Student: The target is an FABP family protein from Actinomycetes, with this sequence: MALDPLLSRLVGTWRGPGHGEYPTISDFSYDDEMVFTDIGKPFLHFVERTRMAGEPRHTETGYWRAPASGVVEVVIAIPTGQAEMGSGTIAEDGAAVVIETAASVLNTPKAKRVDRIVRKLRVEGDSLHYELFMEAVGQGLTLHLDARLTRS

The starting minibinder has this one: GLDDLDDLDDPSFLRRAADRLEEAEAKDPNGVEIAKVLLDLKKYAKKRSPSVQKIVKEALSESGVFDDYDLDAIKKILRSV

Predicted structure:
Amino acid sequence: MALDPLLSRLVGTWRGPGHGEYPTISDFSYDDEMVFTDIGKPFLHFVERTRMAGEPRHTETGYWRAPASGVVEVVIAIPTGQAEMGSGTIAEDGAAVVIETAASVLNTPKAKRVDRIVRKLRVEGDSLHYELFMEAVGQGLTLHLDARLTRS
Amino acid sequence: GLDDLDDLDDPSFLRRAADRLEEAEAKDPNGVEIAKVLLDLKKYAKKRSPSVQKIVKEALSESGVFDDYDLDAIKKILRSV
């Protein structure tokens, strides 16, 4: 089965600034890198790496799949002890591809409690706008990350 | 400002917050009780002196989104005053 044409718009390496916030932390800025790799299968391998002041800070890895028209699913491992199982929509909006997933989260016994993650991606040409919302540690679903990336 | 010359801050509040973090860690492996203390710290600091705001901002930077809680670092910062 071929890779979904809309999902294929993510293929490549994306870099740019990100900003983070949450009720329990001080605001911060970081450098983001997202890599979506097509290995000839109907899914993308996803790796995100972040840096602050040139030093590695965070990484995530997993898969994005489009099992049916207009549907997207995500499986992501998060090194702070979370496993994300999300699903949602993928569609065109003019020249852009818009993706939104909502996920339940499993936590390892010692991990920070994360209950829900919502990811929003908007790809238009060589621009990617990424937002992550998180329901964690007793806080309601609220914006955590906002990154504006360019295809390298 | 002139409030920098007054007895601006209650160091016992910050030390009590550090004690609350230690207790919360023992009770709450998921971090919900820890988060309550961090929220109280953030709320407390909003209307306190610039030096208290700086201490709390530094402590909340050690809670890190991309890392596990560094409670030892946070408690050290809060107890340093």

Where do they meet?

Tutor: Binder helices 3 and 4 meet the target loop from Y22 to S26, and helix 3 also reaches target V137. The binder's loops contact target K112 and R113, along with strand residues such as R57, H58 and H144. All structures and outcomes here are computed predictions, and none is confirmed by experiment.

Student: What do G31R, in a binder loop, and S61N, in helix 4, do?

Tutor: That variant is expected to be a much weaker binder. G31 only grazes target V137, as S61 does target S26, so the old contacts explain little. The variant has no reliable placement on the target, and the starting design remains the incumbent, our best so far.

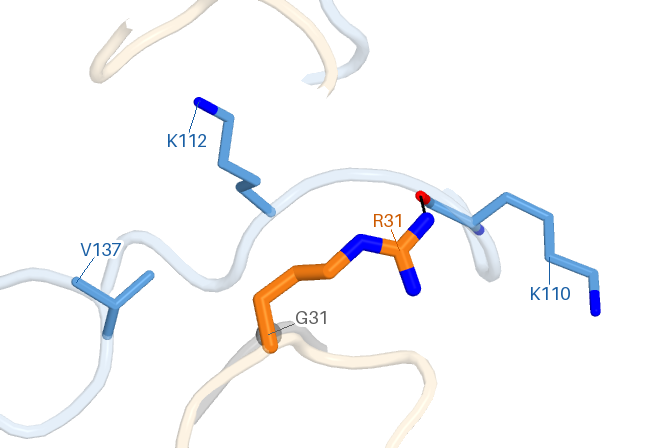
G31R near target K110, K112 and V137, with the old side chain gray, the new one orange and target residues blue. Here and below, any dashes link polar atoms that lie close in one sampled model; the text counts only contacts that most of the models share.

Student: How about N30R in that loop, with K57Y in helix 4?

Tutor: A much weaker binder is expected here too. N30 lies against target R113, their backbones hydrogen bonded, while the K57 backbone bonds to target S26. New side chains can disturb even backbone bonds, but the variant's pose is too uncertain to show that.

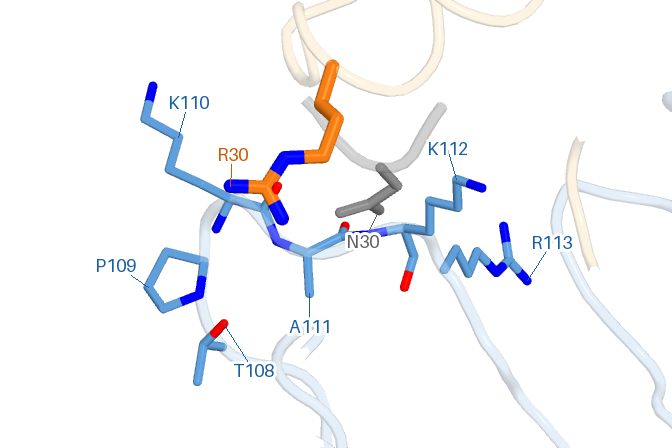
N30R laid onto the earlier design's pose, beside target T108 through R113.

Student: And K42Y in helix 3, with the loop substitution Y69Q?

Tutor: This is expected to be a far weaker binder. K42 hydrogen bonds to the backbone of target Y22, P23 and I25, and Y69 rests on target K112. No dependable pose emerges, but tyrosine plausibly cannot replace an ammonium group that donates to several carbonyls at once.

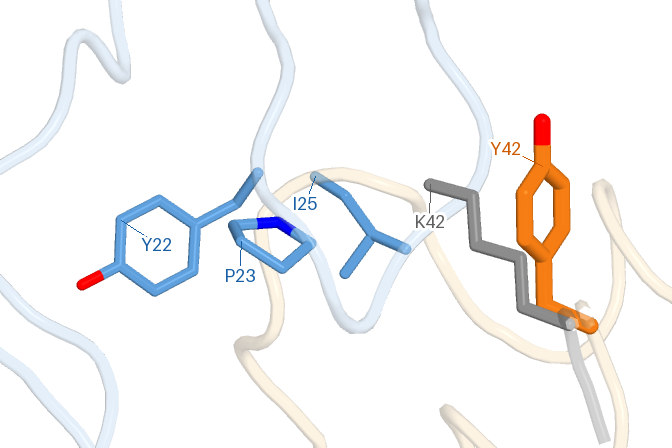
K42Y laid onto the earlier design's pose, with target Y22, P23 and I25.

Student: What about L38F in helix 3 and L60I in helix 4?

Tutor: They are expected to give a weaker binder. L38 sits against target T24 and L60 against target I25. Both positions stay hydrophobic, so shape may matter, though the new contacts cannot be trusted.

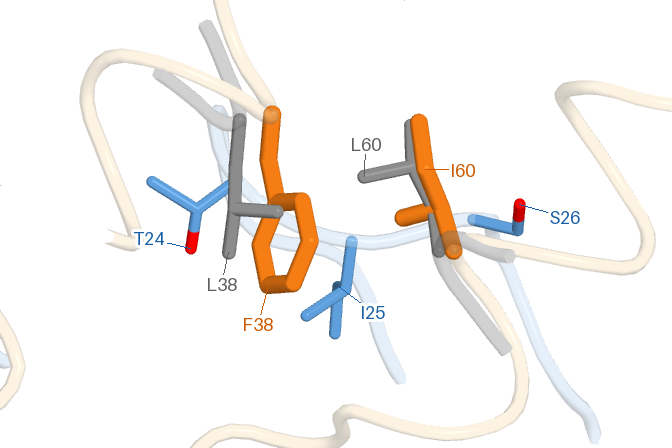
L38F and L60I beside target T24, I25 and S26.

Student: What happens with L39V in helix 3, plus Y69R?

Tutor: The variant is expected to be a much stronger binder and becomes the incumbent. L39 touches target P23, T24 and Q139, whereas the smaller valine keeps only P23. R69 just brushes target K112, where tyrosine rested, and binder K42 loses its bond to target P23. These thinner contacts do not explain the gain, and neither substitution can be credited alone.

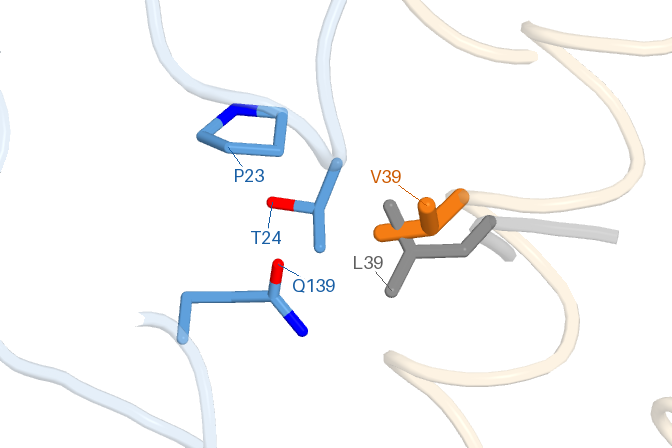
L39V with target P23, T24 and Q139.

Student: From there, what of L60S with S63N, in the loop after helix 4?

Tutor: Expect a weaker binder. Serine still touches target I25 and S26 but lacks L60's backbone bond to S26, and position 63 stays marginal. Binder V65 also leaves target H144, and binder D67 loses its bond to target K112. Leucine's bulk may help seat this whole stretch.

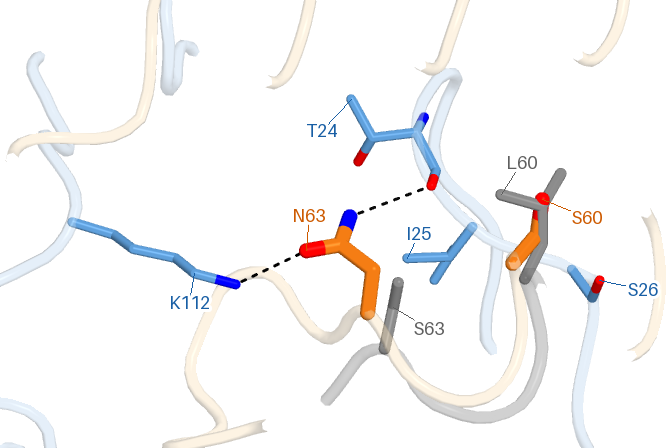
L60S and S63N among target T24, I25, S26 and K112.

Student: And V32L with A35I, both in helix 3?

Tutor: That pair is expected to make a much weaker binder. V32 nestles against target R113 and V137, and A35 against V137. The larger side chains might crowd this patch, but without a credible pose that is conjecture.

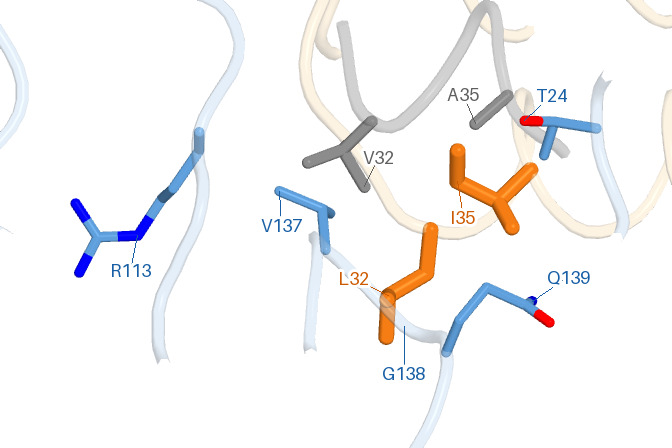
V32L and A35I near target T24, R113 and V137 through Q139.

Student: How do K42S and S61A fare?

Tutor: The expected result is a far weaker binder. Serine loses K42's bonds to the backbone of target Y22 and I25, while position 61 hardly meets target S26 either way. Binder S63 gains a bond to target T24, yet that does not compensate. Losing lysine's reach is the likelier cause.

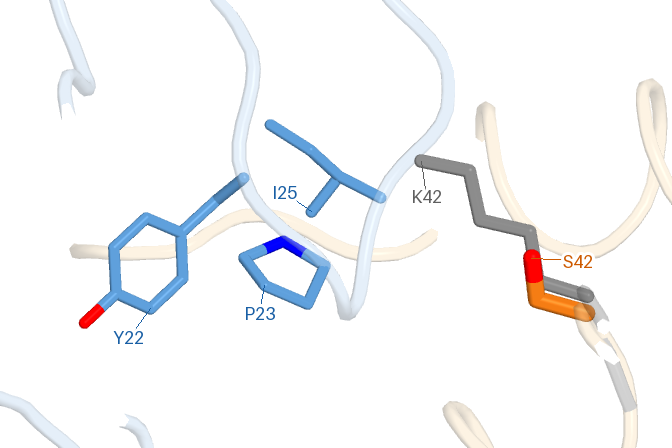
K42S beside target Y22, P23 and I25.

Student: What about L60A with R69E?

Tutor: This variant is expected to be a weaker binder. Alanine keeps the backbone bond to target S26 and the contact with target I25, but no longer packs against S26. E69 gains a salt bridge to target K112, so the lost packing may outweigh a favorable charge pair.

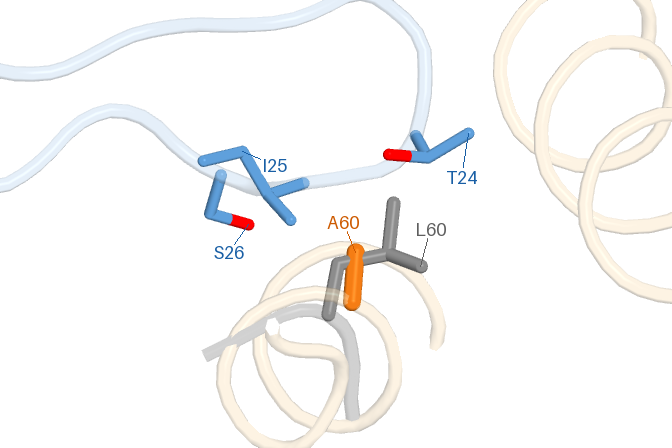
L60A with target T24, I25 and S26.

Student: And the loop substitutions S63A and D67A?

Tutor: It is expected to be about as strong a binder, and the incumbent stays. Position 63 still only skims target T24 and I25. A67 keeps the backbone bond to target K112 but gives up the salt bridge to target R57, which suggests that bridge is dispensable.

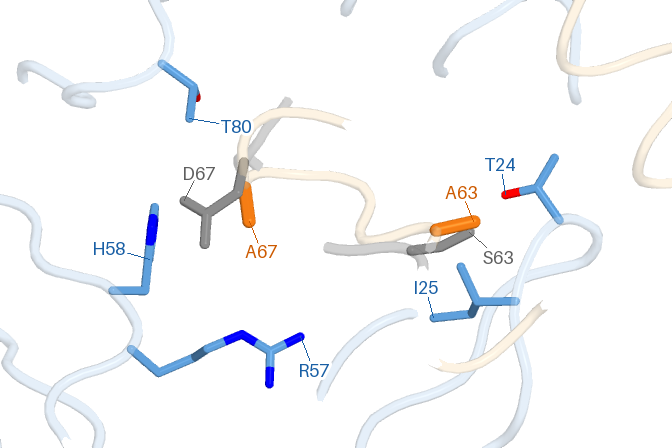
S63A and D67A near target T24, I25, R57, H58 and T80.

Student: What comes of L38I with K57E?

Tutor: A weaker binder is expected. Position 38 still touches target T24, and the backbone at 57 still bonds to target S26. Elsewhere, binder K42 trades its bond to target Y22 for one to P23, and binder L60 loses packing against S26. The fit along this loop may shift, though the cause is unclear.

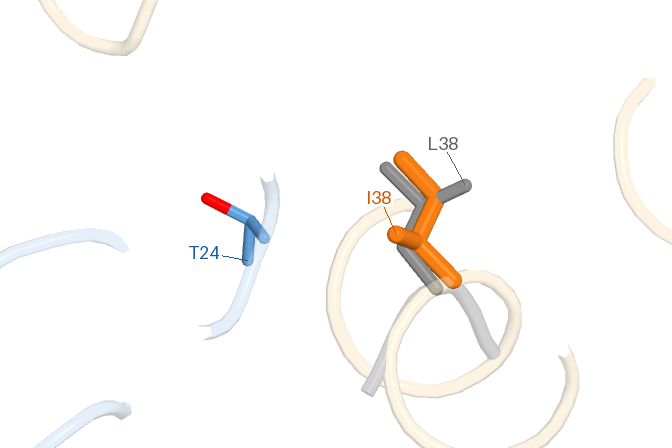
L38I beside target T24.

Student: How about D67E and R69D?

Tutor: Together they are expected to make a stronger binder, the new incumbent. E67 preserves the salt bridge to target R57 and the backbone bond to target K112. D69 forms a salt bridge with K112, and binder S63 gains a bond to the target T24 backbone. An acid plausibly suits that lysine better than arginine does, although its effect is not isolated.

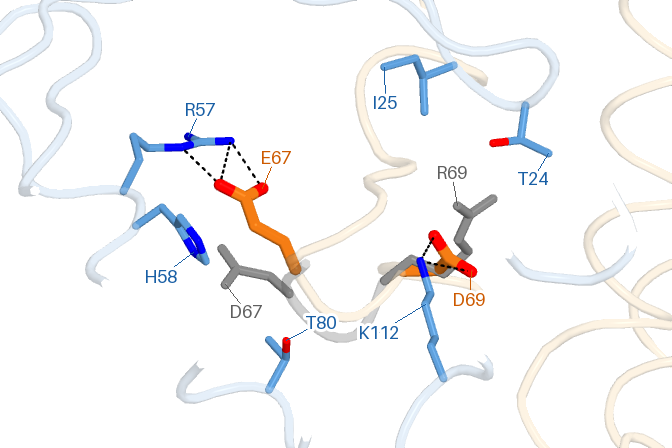
D67E and R69D with target residues including T24, R57, H58 and K112.

Student: In the same loop, what do G64S and F66L do?

Tutor: This is expected to be a stronger binder, so both carry forward. S64 retains glycine's backbone bond to target K112. F66 contacts target H58, I78, M134 and H144, whereas leucine settles against T80 and M134. Binder E67 loses its bridge to target R57. Leucine may fit better, or serine may restrain a flexible loop.

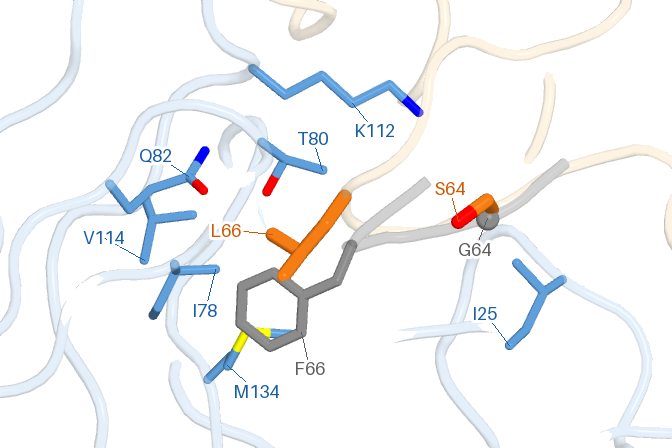
G64S and F66L among target residues including I78, T80, K112 and M134.

Student: And L60I with L66K?

Tutor: Expect a much weaker binder. Isoleucine loses L60's close packing on target I25 and S26, along with the backbone bond to S26. K66 keeps leucine's contacts with target T80 and M134 and adds a salt bridge to the target's E60. Either the loosened grip at binder position 60 or a charge in partly nonpolar surroundings could be responsible.

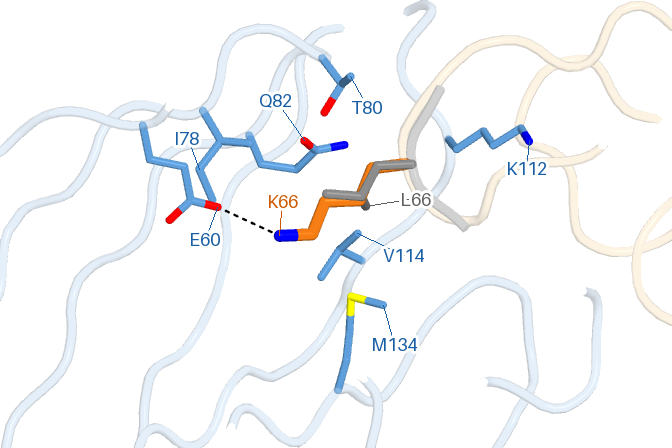
L66K near target residues including E60, T80 and M134.

Student: Back in helix 3, what about V32A and A35V?

Tutor: They are expected to yield a much weaker binder. Position 35 still touches target V137, but alanine at 32 loses valine's hold on target R113 and V137. Binder N30 also loses its bonds to target P109, A111 and R113, so V32 may help position the neighboring loop.

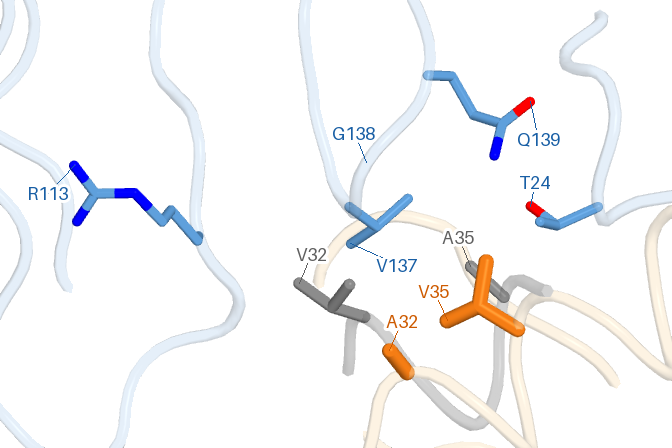
V32A and A35V beside target T24, R113 and V137 through Q139.

Student: What does L60I do alongside the loop substitution V65Y?

Tutor: A far weaker binder is expected. V65 fits among target Y22, I25, M134 and H144. Tyrosine adds a hydrogen bond to H144 but loses the Y22 contact and the backbone bond to target K112. I60 touches target I25, yet neither it nor binder K57 bonds to target S26. The ring may be too bulky, but L60I could equally be at fault.

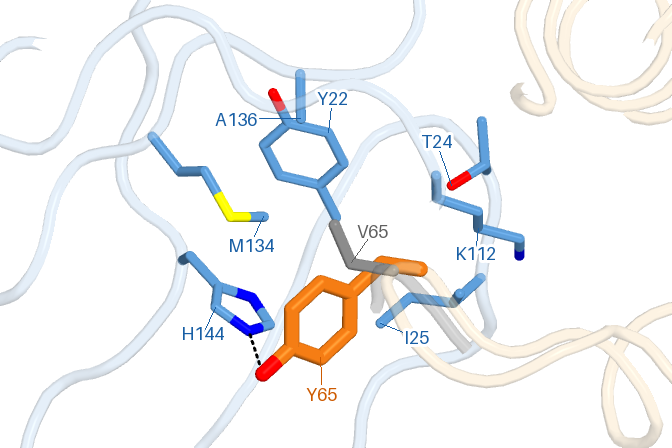
V65Y among target residues including Y22, I25, M134 and H144.

Student: And G31I with V65F?

Tutor: That variant is expected to be a much weaker binder. G31 scarcely reaches target V137, while V65 occupies the cluster just described. With no trustworthy pose, I can only infer that phenylalanine crowds the cluster or that the loop at 31 needs glycine's backbone freedom.

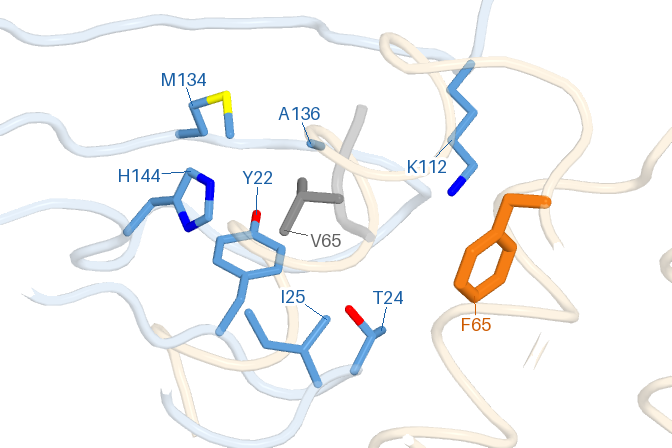
V65F laid onto the earlier design's pose, near target Y22, I25, M134 and H144.

Student: What about A35H and V39G in helix 3?

Tutor: This variant is expected to be a stronger binder and takes over as incumbent. Histidine keeps alanine's contact with target V137 and also reaches target T24, packing against it and forming a hydrogen bond. G39 largely gives up valine's contact with target P23. Binder V32 gains contact with target G138, while binder V65 loses its bond to target K112. Histidine may help by spanning two target loops, perhaps with room provided by glycine.

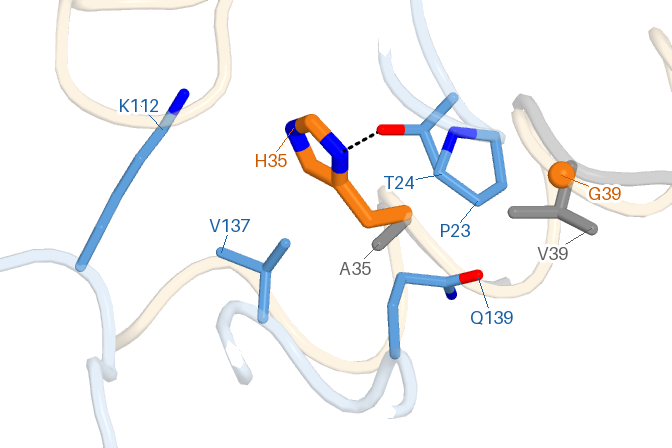
A35H and V39G with target P23, T24, K112, V137 and Q139.

Student: Which design is best overall?

Tutor: That incumbent, which has a confidently predicted interface and is expected to be a much stronger binder than the start. It carries A35H, L39G, G64S, F66L, D67E and Y69D, and its sequence is: GLDDLDDLDDPSFLRRAADRLEEAEAKDPNGVEIHKVLGDLKKYAKKRSPSVQKIVKEALSESSVLEDDDLDAIKKILRSV

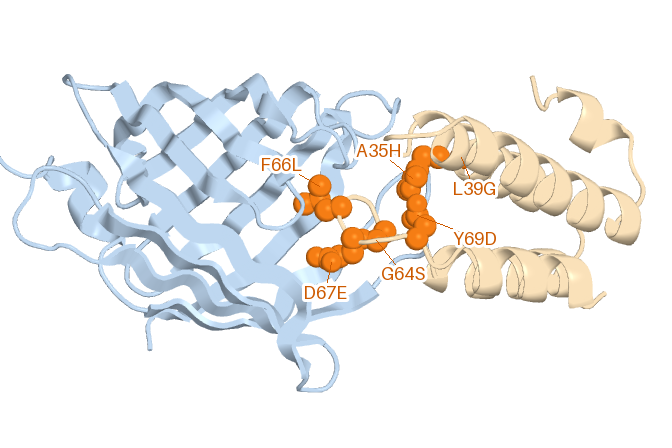
The whole final complex, with the target pale blue, the binder pale orange and side chains that differ from the start as orange spheres.

Student: So what does this target want from a binder?

Tutor: The substitutions come in pairs, so individual preferences are inferences. Along target Y22 to S26, the predictions favor a binder with lysine at 42 to reach backbone carbonyls, leucines at 38 and 60 for packing, and backbone bonds from 57 and 60 to S26. Near target R113 and V137, they favor keeping binder N30, G31 and V32, with histidine at 35 paired with a small residue at 39.

In the binder loop after helix 4, they favor serine at 64 and moderate hydrophobic side chains, valine at 65 and leucine at 66, against the patch around target M134. Backbone bonds and aspartate at 69 engage target K112, although arginine at 69 also appears in an improved variant, and a salt bridge to target R57 seems optional.

They disfavor variants that replace binder K42 or L60, even with isoleucine at 60, resize V32, or put an aromatic ring at 65. A new salt bridge or hydrogen bond is not predicted to rescue a design that loosens its hold on the target's Y22 to S26 loop.